Interviewer: Let's open on the surface the binder covers. What is it like?

Designer: It is a mixed patch of strands, loops and helix edges. Aromatic rings sit close to acidic side chains, with small polar loop residues between them. The target is the DUF4859 domain-containing protein from Phocaeicola dorei, and the binder is a 78-residue minibinder that lays two helices across the patch.

Interviewer: Here are the sequences we start from.
Target: MRFTFEVGVTDPTVSVVSVAFSSDNATVTLPVEDYKENIETVFDMSIEEFLAKAADNTDIKFCLADPSTGEWSDMGENYTANAPGYWMNTSGEAVSWGTDGYAAYIEYYSSDEACGVGYNDGLAVGTTGKMNVGWVDMNDTSKYFRFVINYTVE
Starting binder: VKEQIRIVEEAMEELNQERIVLRAIERRIQRYKGPNAAEQKEIVHEALKDVFDRLGVLLKIRRALRKELKELEAEENQ

Folding the sequences together gives this model.
Amino acid sequence: MRFTFEVGVTDPTVSVVSVAFSSDNATVTLPVEDYKENIETVFDMSIEEFLAKAADNTDIKFCLADPSTGEWSDMGENYTANAPGYWMNTSGEAVSWGTDGYAAYIEYYSSDEACGVGYNDGLAVGTTGKMNVGWVDMNDTSKYFRFVINYTVE
Amino acid sequence: VKEQIRIVEEAMEELNQERIVLRAIERRIQRYKGPNAAEQKEIVHEALKDVFDRLGVLLKIRRALRKELKELEAEENQ
Repeated sequence: MRFTFEVGVTDPTVSVVSVAFSSDNATVTLPVEDYKENIETVFDMSIEEFLAKAADNTDIKFCLADPSTGEWSDMGENYTANAPGYWMNTSGEAVSWGTDGYAAYIEYYSSDEACGVGYNDGLAVGTTGKMNVGWVDMNDTSKYFRFVINYTVE
Repeated sequence: VKEQIRIVEEAMEELNQERIVLRAIERRIQRYKGPNAAEQKEIVHEALKDVFDRLGVLLKIRRALRKELKELEAEENQ
């Protein structure tokens, strides 16, 4: 009864995503439209308004998250503000591309209205890792939506 | 206005295909340790940055055109 009630509750602030990387599946696309209901709920705005603000990456910002501590980090961008994102190690900590420990990335492509997720194809088969990223309302950080991405290299 | 949107979207798709190719190249050179490794990485990263900057411009143009189209269609329905 209590167990069933807890199992039936969906947390709109998070989406858990499983990804299997391989040479034949080196990137994964996460269209924002697939998360419309969650996003409209947590930000209290239409998906159209969200997409416009996410494209500016100022008031609604693509950030690295640590779900165990609840802290958001604005650790910069891989390339430009038009495609904010992070290169990460297998623990989901930001690193520089090409360094020891680089494992995977996620970036938001505002032109596609979708995130792109890719990996270091030099990782050993069987490698697993996590990425925790999302959008935060910089004027009210209690409003956020995040991905918890669990990946395996196959 | 609709034709202008189609032209912009075609340009964006071409840039998206270029992004996909550059990402594949980036994946291949990320562990390269040769004498030109830093230069090759920088060339690819600058090319990707240019693609993303161009996409950002096109996104702003498409947004403006979509707003204009919506306004014109609203006037026609009045």

Designer: In the starting model, binder helix 1 points Arg19 and Arg23 at the target's Asp112 and Glu107, while helix 2 runs past the target's Tyr79, Trp97 and Ser111. Everything we say about structure or binding is inferred by computation; none of it has been observed.

Interviewer: Step 1 is R23W, in the middle of helix 1. Is predicted binding up, down, or flat?

Designer: Down, by prediction, so the start remains the current lead. Arg23 hydrogen-bonds to the target's Tyr79 and Tyr105 and forms a salt bridge with Glu107. The model can't place the variant reliably, so Trp23's own contacts are unknown. A likely reason is that tryptophan has no charge to offer Glu107.

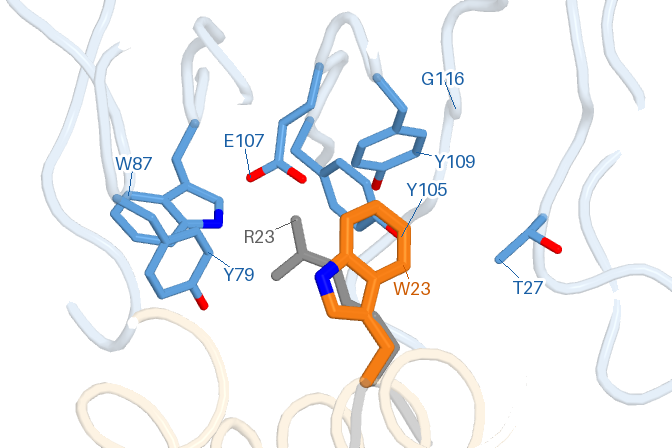
R23W laid onto the earlier design's pose, with the old side chain gray, the new one orange, and target residues including Tyr79, Tyr105 and Glu107 in blue. Dashes in these pictures mark polar contacts in a single prediction; the text goes by what most predictions agree on, which may be fewer bonds.

Interviewer: Step 2 combines M12Y + I29M + H45M + L55T. Stronger or weaker?

Designer: Weaker, the model predicts, and the lead stands. Met12 and Leu55 both rest on the target's Ser111, Ile29 lies against Trp97, and His45 touches Tyr79 and Trp97. The altered interface isn't modelled with confidence, and with four changes at once the blame can't be assigned.

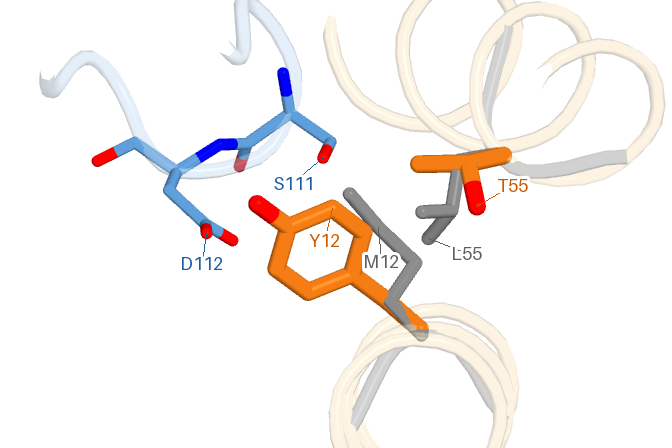
M12Y and L55T laid onto the earlier design's pose, near target residues Ser111 and Asp112.

Interviewer: Step 3 is E26I + H45M, one change on each helix. Does the variant gain or lose affinity?

Designer: It is predicted to lose affinity, and the lead is unchanged. Glu26 hydrogen-bonds to the target's Tyr79 and sits against Trp97; His45 touches the same two residues. Isoleucine's side chain can't form that hydrogen bond, which may contribute. The variant's pose is uncertain, though, and the two changes aren't separated.

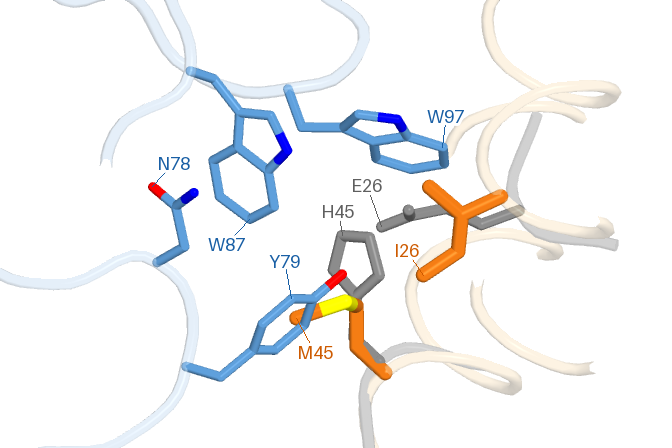
E26I and H45M laid onto the earlier design's pose, near target residues Tyr79, Trp87 and Trp97.

Interviewer: Step 4 is E26K alone. Up, down, or flat?

Designer: Down again, as computed, so Glu26 stays. The change swaps a negative charge for a positive one beside the target's Tyr79 and Trp97. Lysine can also hydrogen-bond, so lost polarity is not an obvious answer. With no dependable pose for Lys26, the reason stays open.

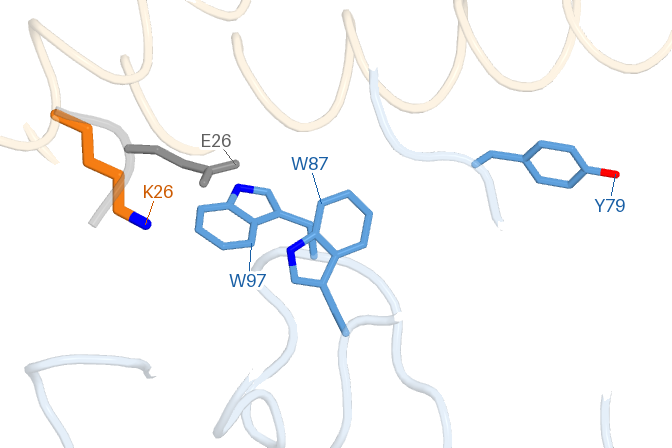
E26K, near target residues Tyr79, Trp87 and Trp97.

Interviewer: Step 5 is N16K, on helix 1. Stronger or weaker?

Designer: Stronger, by prediction, and N16K is carried forward in the current lead. Asn16 makes a hydrogen bond to the target's Asp112. Lys16 makes a salt bridge with Asp112 instead, lies against Ser111 and Asp112, and hydrogen-bonds to the backbone of Ser111. The likely reason is charge: a positive side chain suits an acidic neighbor.

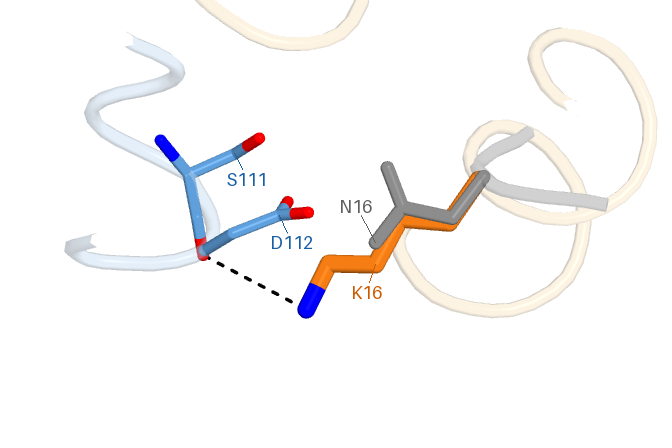
N16K, near target residues Ser111 and Asp112.

Interviewer: Step 6 is Q30Y + L48F + L55N + G56L. Does it gain or lose affinity?

Designer: It loses affinity by a wide margin in the predictions, and none of the four is kept. In the lead, Gln30 touches the target's Trp97, Tyr102 and Asn120 and hydrogen-bonds to Asn120. Leu55 rests on Ser111, Gly56 only just reaches Asn82, and Leu48 has no lasting contact. The new interface can't be read with confidence, so no single change can be singled out.

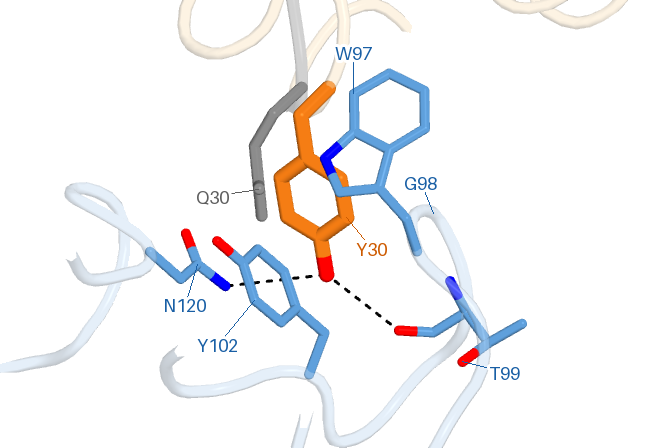
Q30Y, near target residues Trp97, Tyr102 and Asn120.

Interviewer: Step 7 is R19L + L55I + L59A + R63E. Up, down, or flat?

Designer: Down, and by a lot, according to the model; the lead holds. Arg19 lies against the target's Tyr109 and forms a salt bridge with Asp112, while Arg63 forms one with Asp56. Leu55 and Leu59 touch Ser111 and Ser110. Removing two positive charges that face acidic residues probably hurts, but the changes came together and the variant's pose is unclear.

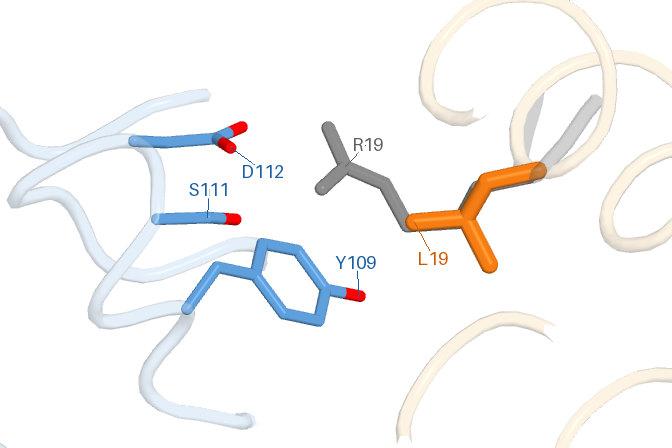
R19L laid onto the earlier design's pose, near target residues Tyr109, Ser111 and Asp112.

Interviewer: Step 8 is Q30E + F52N. Stronger or weaker?

Designer: Weaker, as predicted, so neither is adopted. Glu30 keeps Gln30's contacts with the target's Trp97, Tyr102 and Asn120. Phe52 touches Ala83 and Tyr109, whereas Asn52 only grazes them and Asn82. Elsewhere, Arg31 leaves Gly122 and Arg63 loses its salt bridge with Asp56. The contacts don't say which change is responsible.

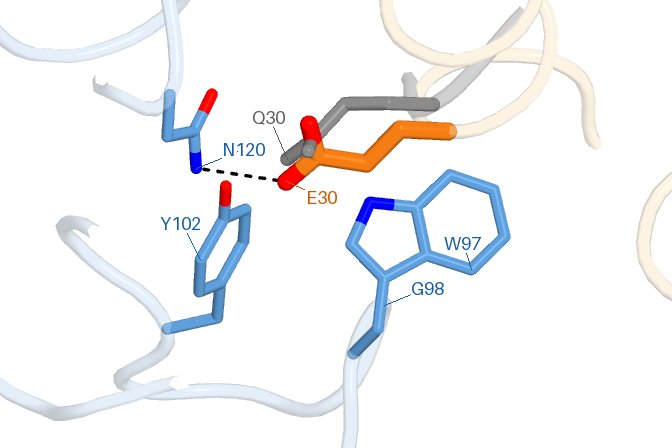
Q30E, near target residues Trp97, Tyr102 and Asn120.

Interviewer: Step 9 is F52N + L59A, both on helix 2. Does the variant gain or lose affinity?

Designer: It gains a great deal of affinity, by prediction, and both changes join the lead. Asn52 keeps the target's Ala83 but gives up Tyr109; Ala59 touches Ser111 where Leu59 touched Ser110. Glu26 gains a hydrogen bond to Trp97, and Arg62 gains one to the backbone of Ser111. Against that, Lys16 loses its hydrogen bond to the Ser111 backbone, and Arg63 its salt bridge with Asp56. These mixed shifts don't fully explain so large a gain, and neither change is isolated.

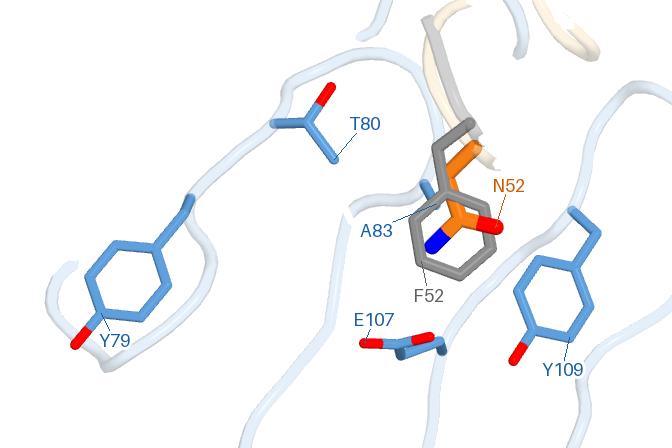
F52N, near target residues Thr80, Ala83 and Tyr109.

Interviewer: Step 10 is R19L + E26Y, both on helix 1. Up, down, or flat?

Designer: Sharply down in the predictions, so both are dropped. Tyr26 does reach the target's Trp87, with a hydrogen bond, and still touches Trp97. But Leu19 holds no steady contact, where Arg19 had Tyr109 and a salt bridge with Asp112. Arg23 also loses its salt bridge with Glu107. The lost charge pairs plausibly outweigh the added aromatic contact, though the pair of changes can't be split.

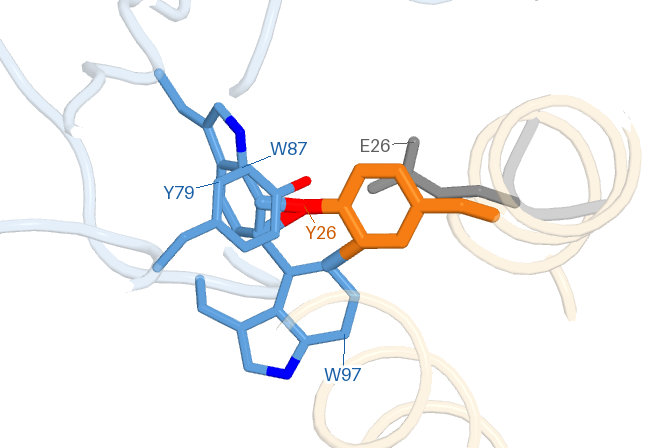
E26Y, near target residues Tyr79, Trp87 and Trp97.

Interviewer: Step 11 is M12Y by itself. Stronger or weaker?

Designer: Much weaker, the model expects, and Met12 stays. Met12 touches only the target's Ser111. Tyr12 touches Ser111 and Asp112 and hydrogen-bonds to Asp112, which looks richer. Yet Lys16 loses its contact and salt bridge with that same Asp112, and Gln30 leaves Asn120. The likely cost is swapping a charge pair for a neutral hydrogen bond.

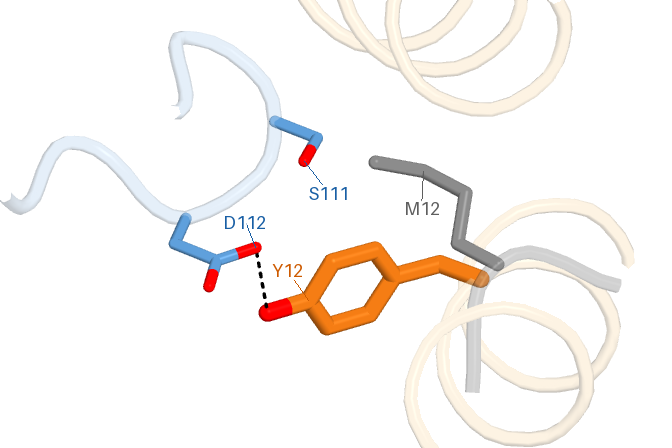
M12Y, near target residues Ser111 and Asp112.

Interviewer: Step 12 is M12V + K41M, one change per helix. Does it gain or lose affinity?

Designer: It gains affinity, by prediction, and both changes enter the lead. Val12 barely reaches the target's Ser111. Met41 stays against Trp97, as Lys41 did. Gln30 now hydrogen-bonds to the backbone of Asp121, and Arg31 to Ser23, while Glu26 lets go of Trp97. An uncharged side chain may suit Trp97 better than lysine, but the two changes were not tried apart.

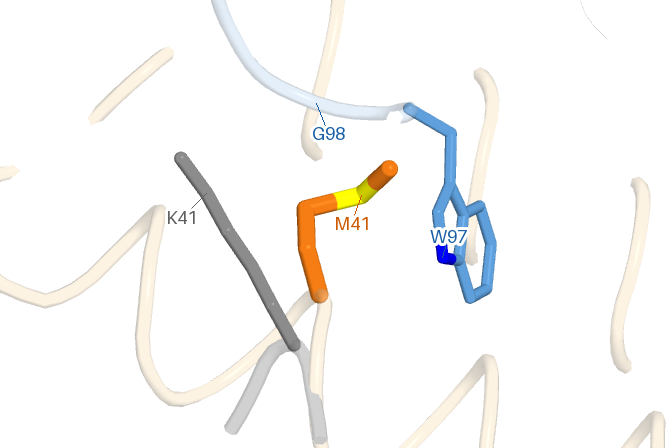
K41M, near target residues Trp97 and Gly98.

Interviewer: Step 13 returns to R23W, now on the current lead. Up, down, or flat?

Designer: Down, as modelled, so Arg23 stays. This time there is a readable pose: Trp23 lies against the target's Tyr109, but the hydrogen bond to Tyr105 and the salt bridge with Glu107 are gone. Lys60 gains a salt bridge with Asp56, while Arg19 leaves Tyr109. The lost charge pairing is again the likeliest reason.

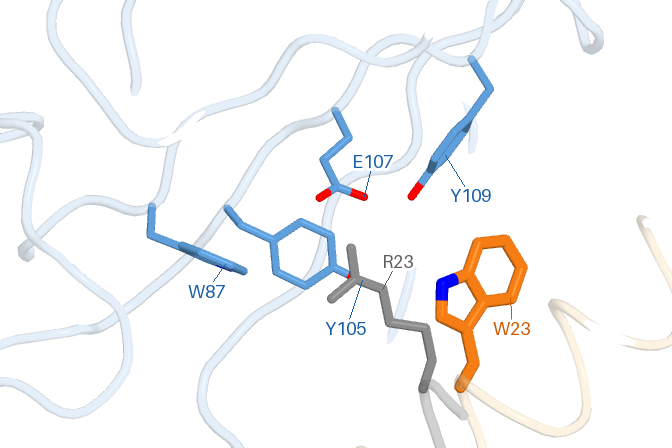
R23W, near target residues Tyr105, Glu107 and Tyr109.

Interviewer: Step 14 is Q40I + M41R + V57I + A59V, all on helix 2. Stronger or weaker?

Designer: Far weaker, by prediction, and the lead is untouched. Still, Arg41 stays against the target's Trp97, and Val59 keeps Ser110 and Ser111. Position 40 has no steady contact before or after, and Ile57 loses only a faint touch on Asn82. Further off, Arg23 loses its hydrogen bond to Tyr105, and Gln30 its one to the Asp121 backbone. Those losses don't clearly account for so big a drop.

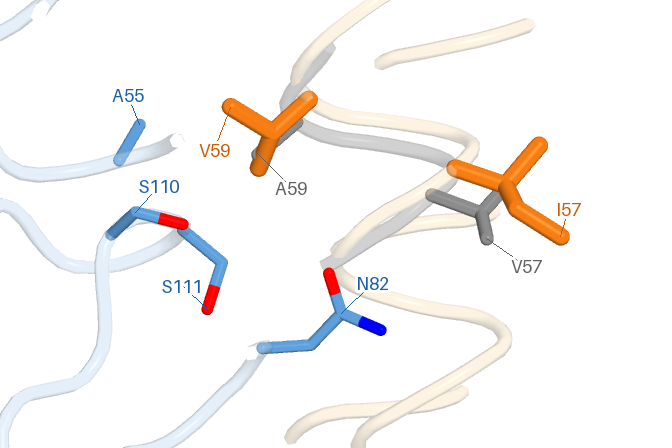
V57I and A59V, near target residues Asn82, Ser110 and Ser111.

Interviewer: Step 15 is R19W + L55N. Does the variant gain or lose affinity?

Designer: It is predicted to lose a lot of affinity, so both are left out. Arg19 has its salt bridge with the target's Asp112 and its contact with Tyr109; Leu55 rests on Ser111. Trp19 can't supply the positive charge, which probably matters. But L55N came along with it, and the model gives no trustworthy pose.

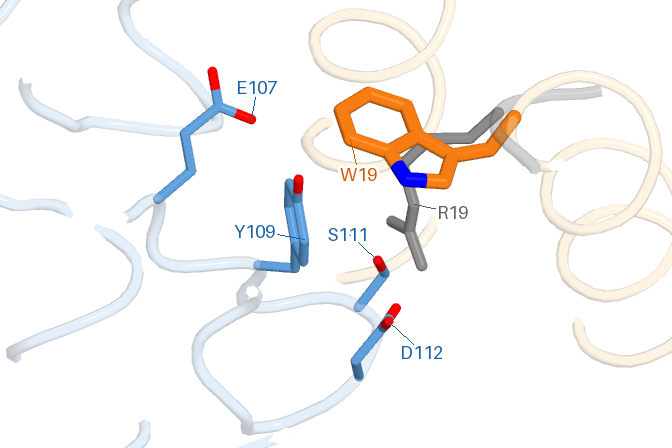
R19W laid onto the earlier design's pose, near target residues Glu107, Tyr109 and Asp112.

Interviewer: Step 16 is K49Q alone, on helix 2. Up, down, or flat?

Designer: Flat, as far as the predictions can tell, and the lead keeps Lys49. That lysine only brushes the target's Tyr79 and Thr80, while Gln49 sits against Thr80. Lys49 has no charge partner there, so little seems to be lost with its charge.

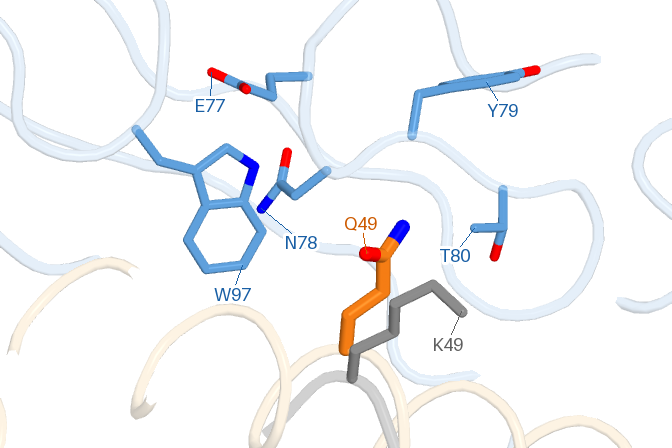
K49Q, near target residues Tyr79, Thr80 and Trp97.

Interviewer: Step 17 is E14P + H45F + K49Q + R63I. Stronger or weaker?

Designer: Stronger, by prediction, and all four are carried into the lead. His45 touches the target's Trp97; Phe45 touches Tyr79, Trp87 and Trp97. Gln49 now rests on Tyr79. Ile63 keeps Ala52 but gives up Leu51 and the salt bridge with Glu113, and position 14 has no steady contact either way. An aromatic ring among aromatic residues is a reasonable explanation, though H45F was never tried alone.

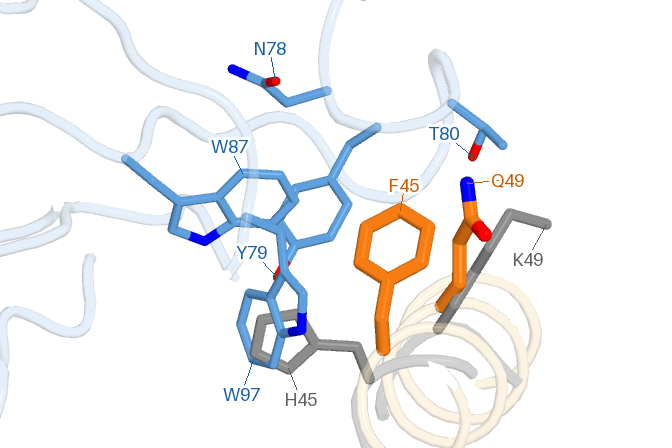
H45F and K49Q, near target residues Tyr79, Trp87 and Trp97.

Interviewer: So which design finishes as the overall best?

Designer: The one from step 17. It carries M12V + E14P + N16K + K41M + H45F + K49Q + F52N + L59A + R63I, and it is predicted to bind far better than the start, with a confidently modelled interface.
Final binder: VKEQIRIVEEAVEPLKQERIVLRAIERRIQRYKGPNAAEQMEIVFEALQDVNDRLGVLAKIRIALRKELKELEAEENQ

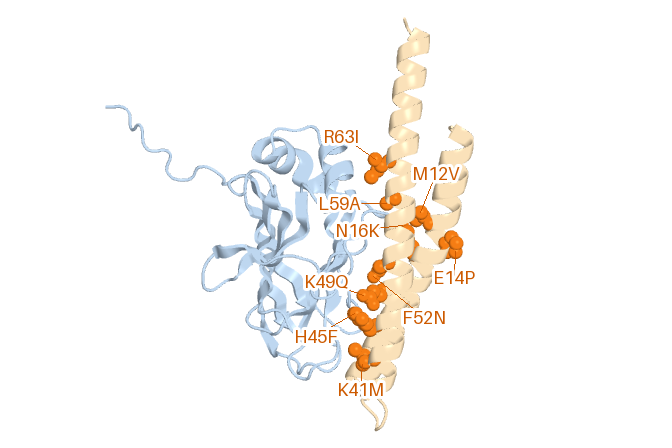
The whole final complex, with the target pale blue, the binder pale orange, and the side chains that differ from the start shown as orange spheres.

Interviewer: What, then, does this target want from a binder?

Designer: The predictions favor positive charge on helix 1, facing the acidic residues. Arg23 should stay opposite Glu107, since tryptophan scored worse there both times it was tried alone. Lysine at 16 suits Asp112. Arg19 pairs with Asp112 too, and every variant lacking it fell far back, though always alongside other changes. Position 12 should stay modest: tyrosine did badly alone, while valine came in with a favorable pair.

Interviewer: And around the aromatic residues?

Designer: On helix 2, the predictions favor Met41 against Trp97 and Phe45 among Tyr79, Trp87 and Trp97, both judged only in combination. On helix 1, Glu26 and Gln30 are best left alone, as no replacement helped, though only E26K was tested singly.

Interviewer: What about the rest of helix 2?

Designer: Leu55 over Ser111 is worth keeping; every set that replaced it scored worse. Alanine at 59 and asparagine at 52 look acceptable, but each also appeared in a losing set, so their value seems to depend on context. Position 63 takes isoleucine in the final design, while glutamate there, near Asp56, came in a set that fell far back. Position 49 is tolerant. Above all, avoid trading a charge pair for an extra ring: a new contact doesn't guarantee better predicted binding.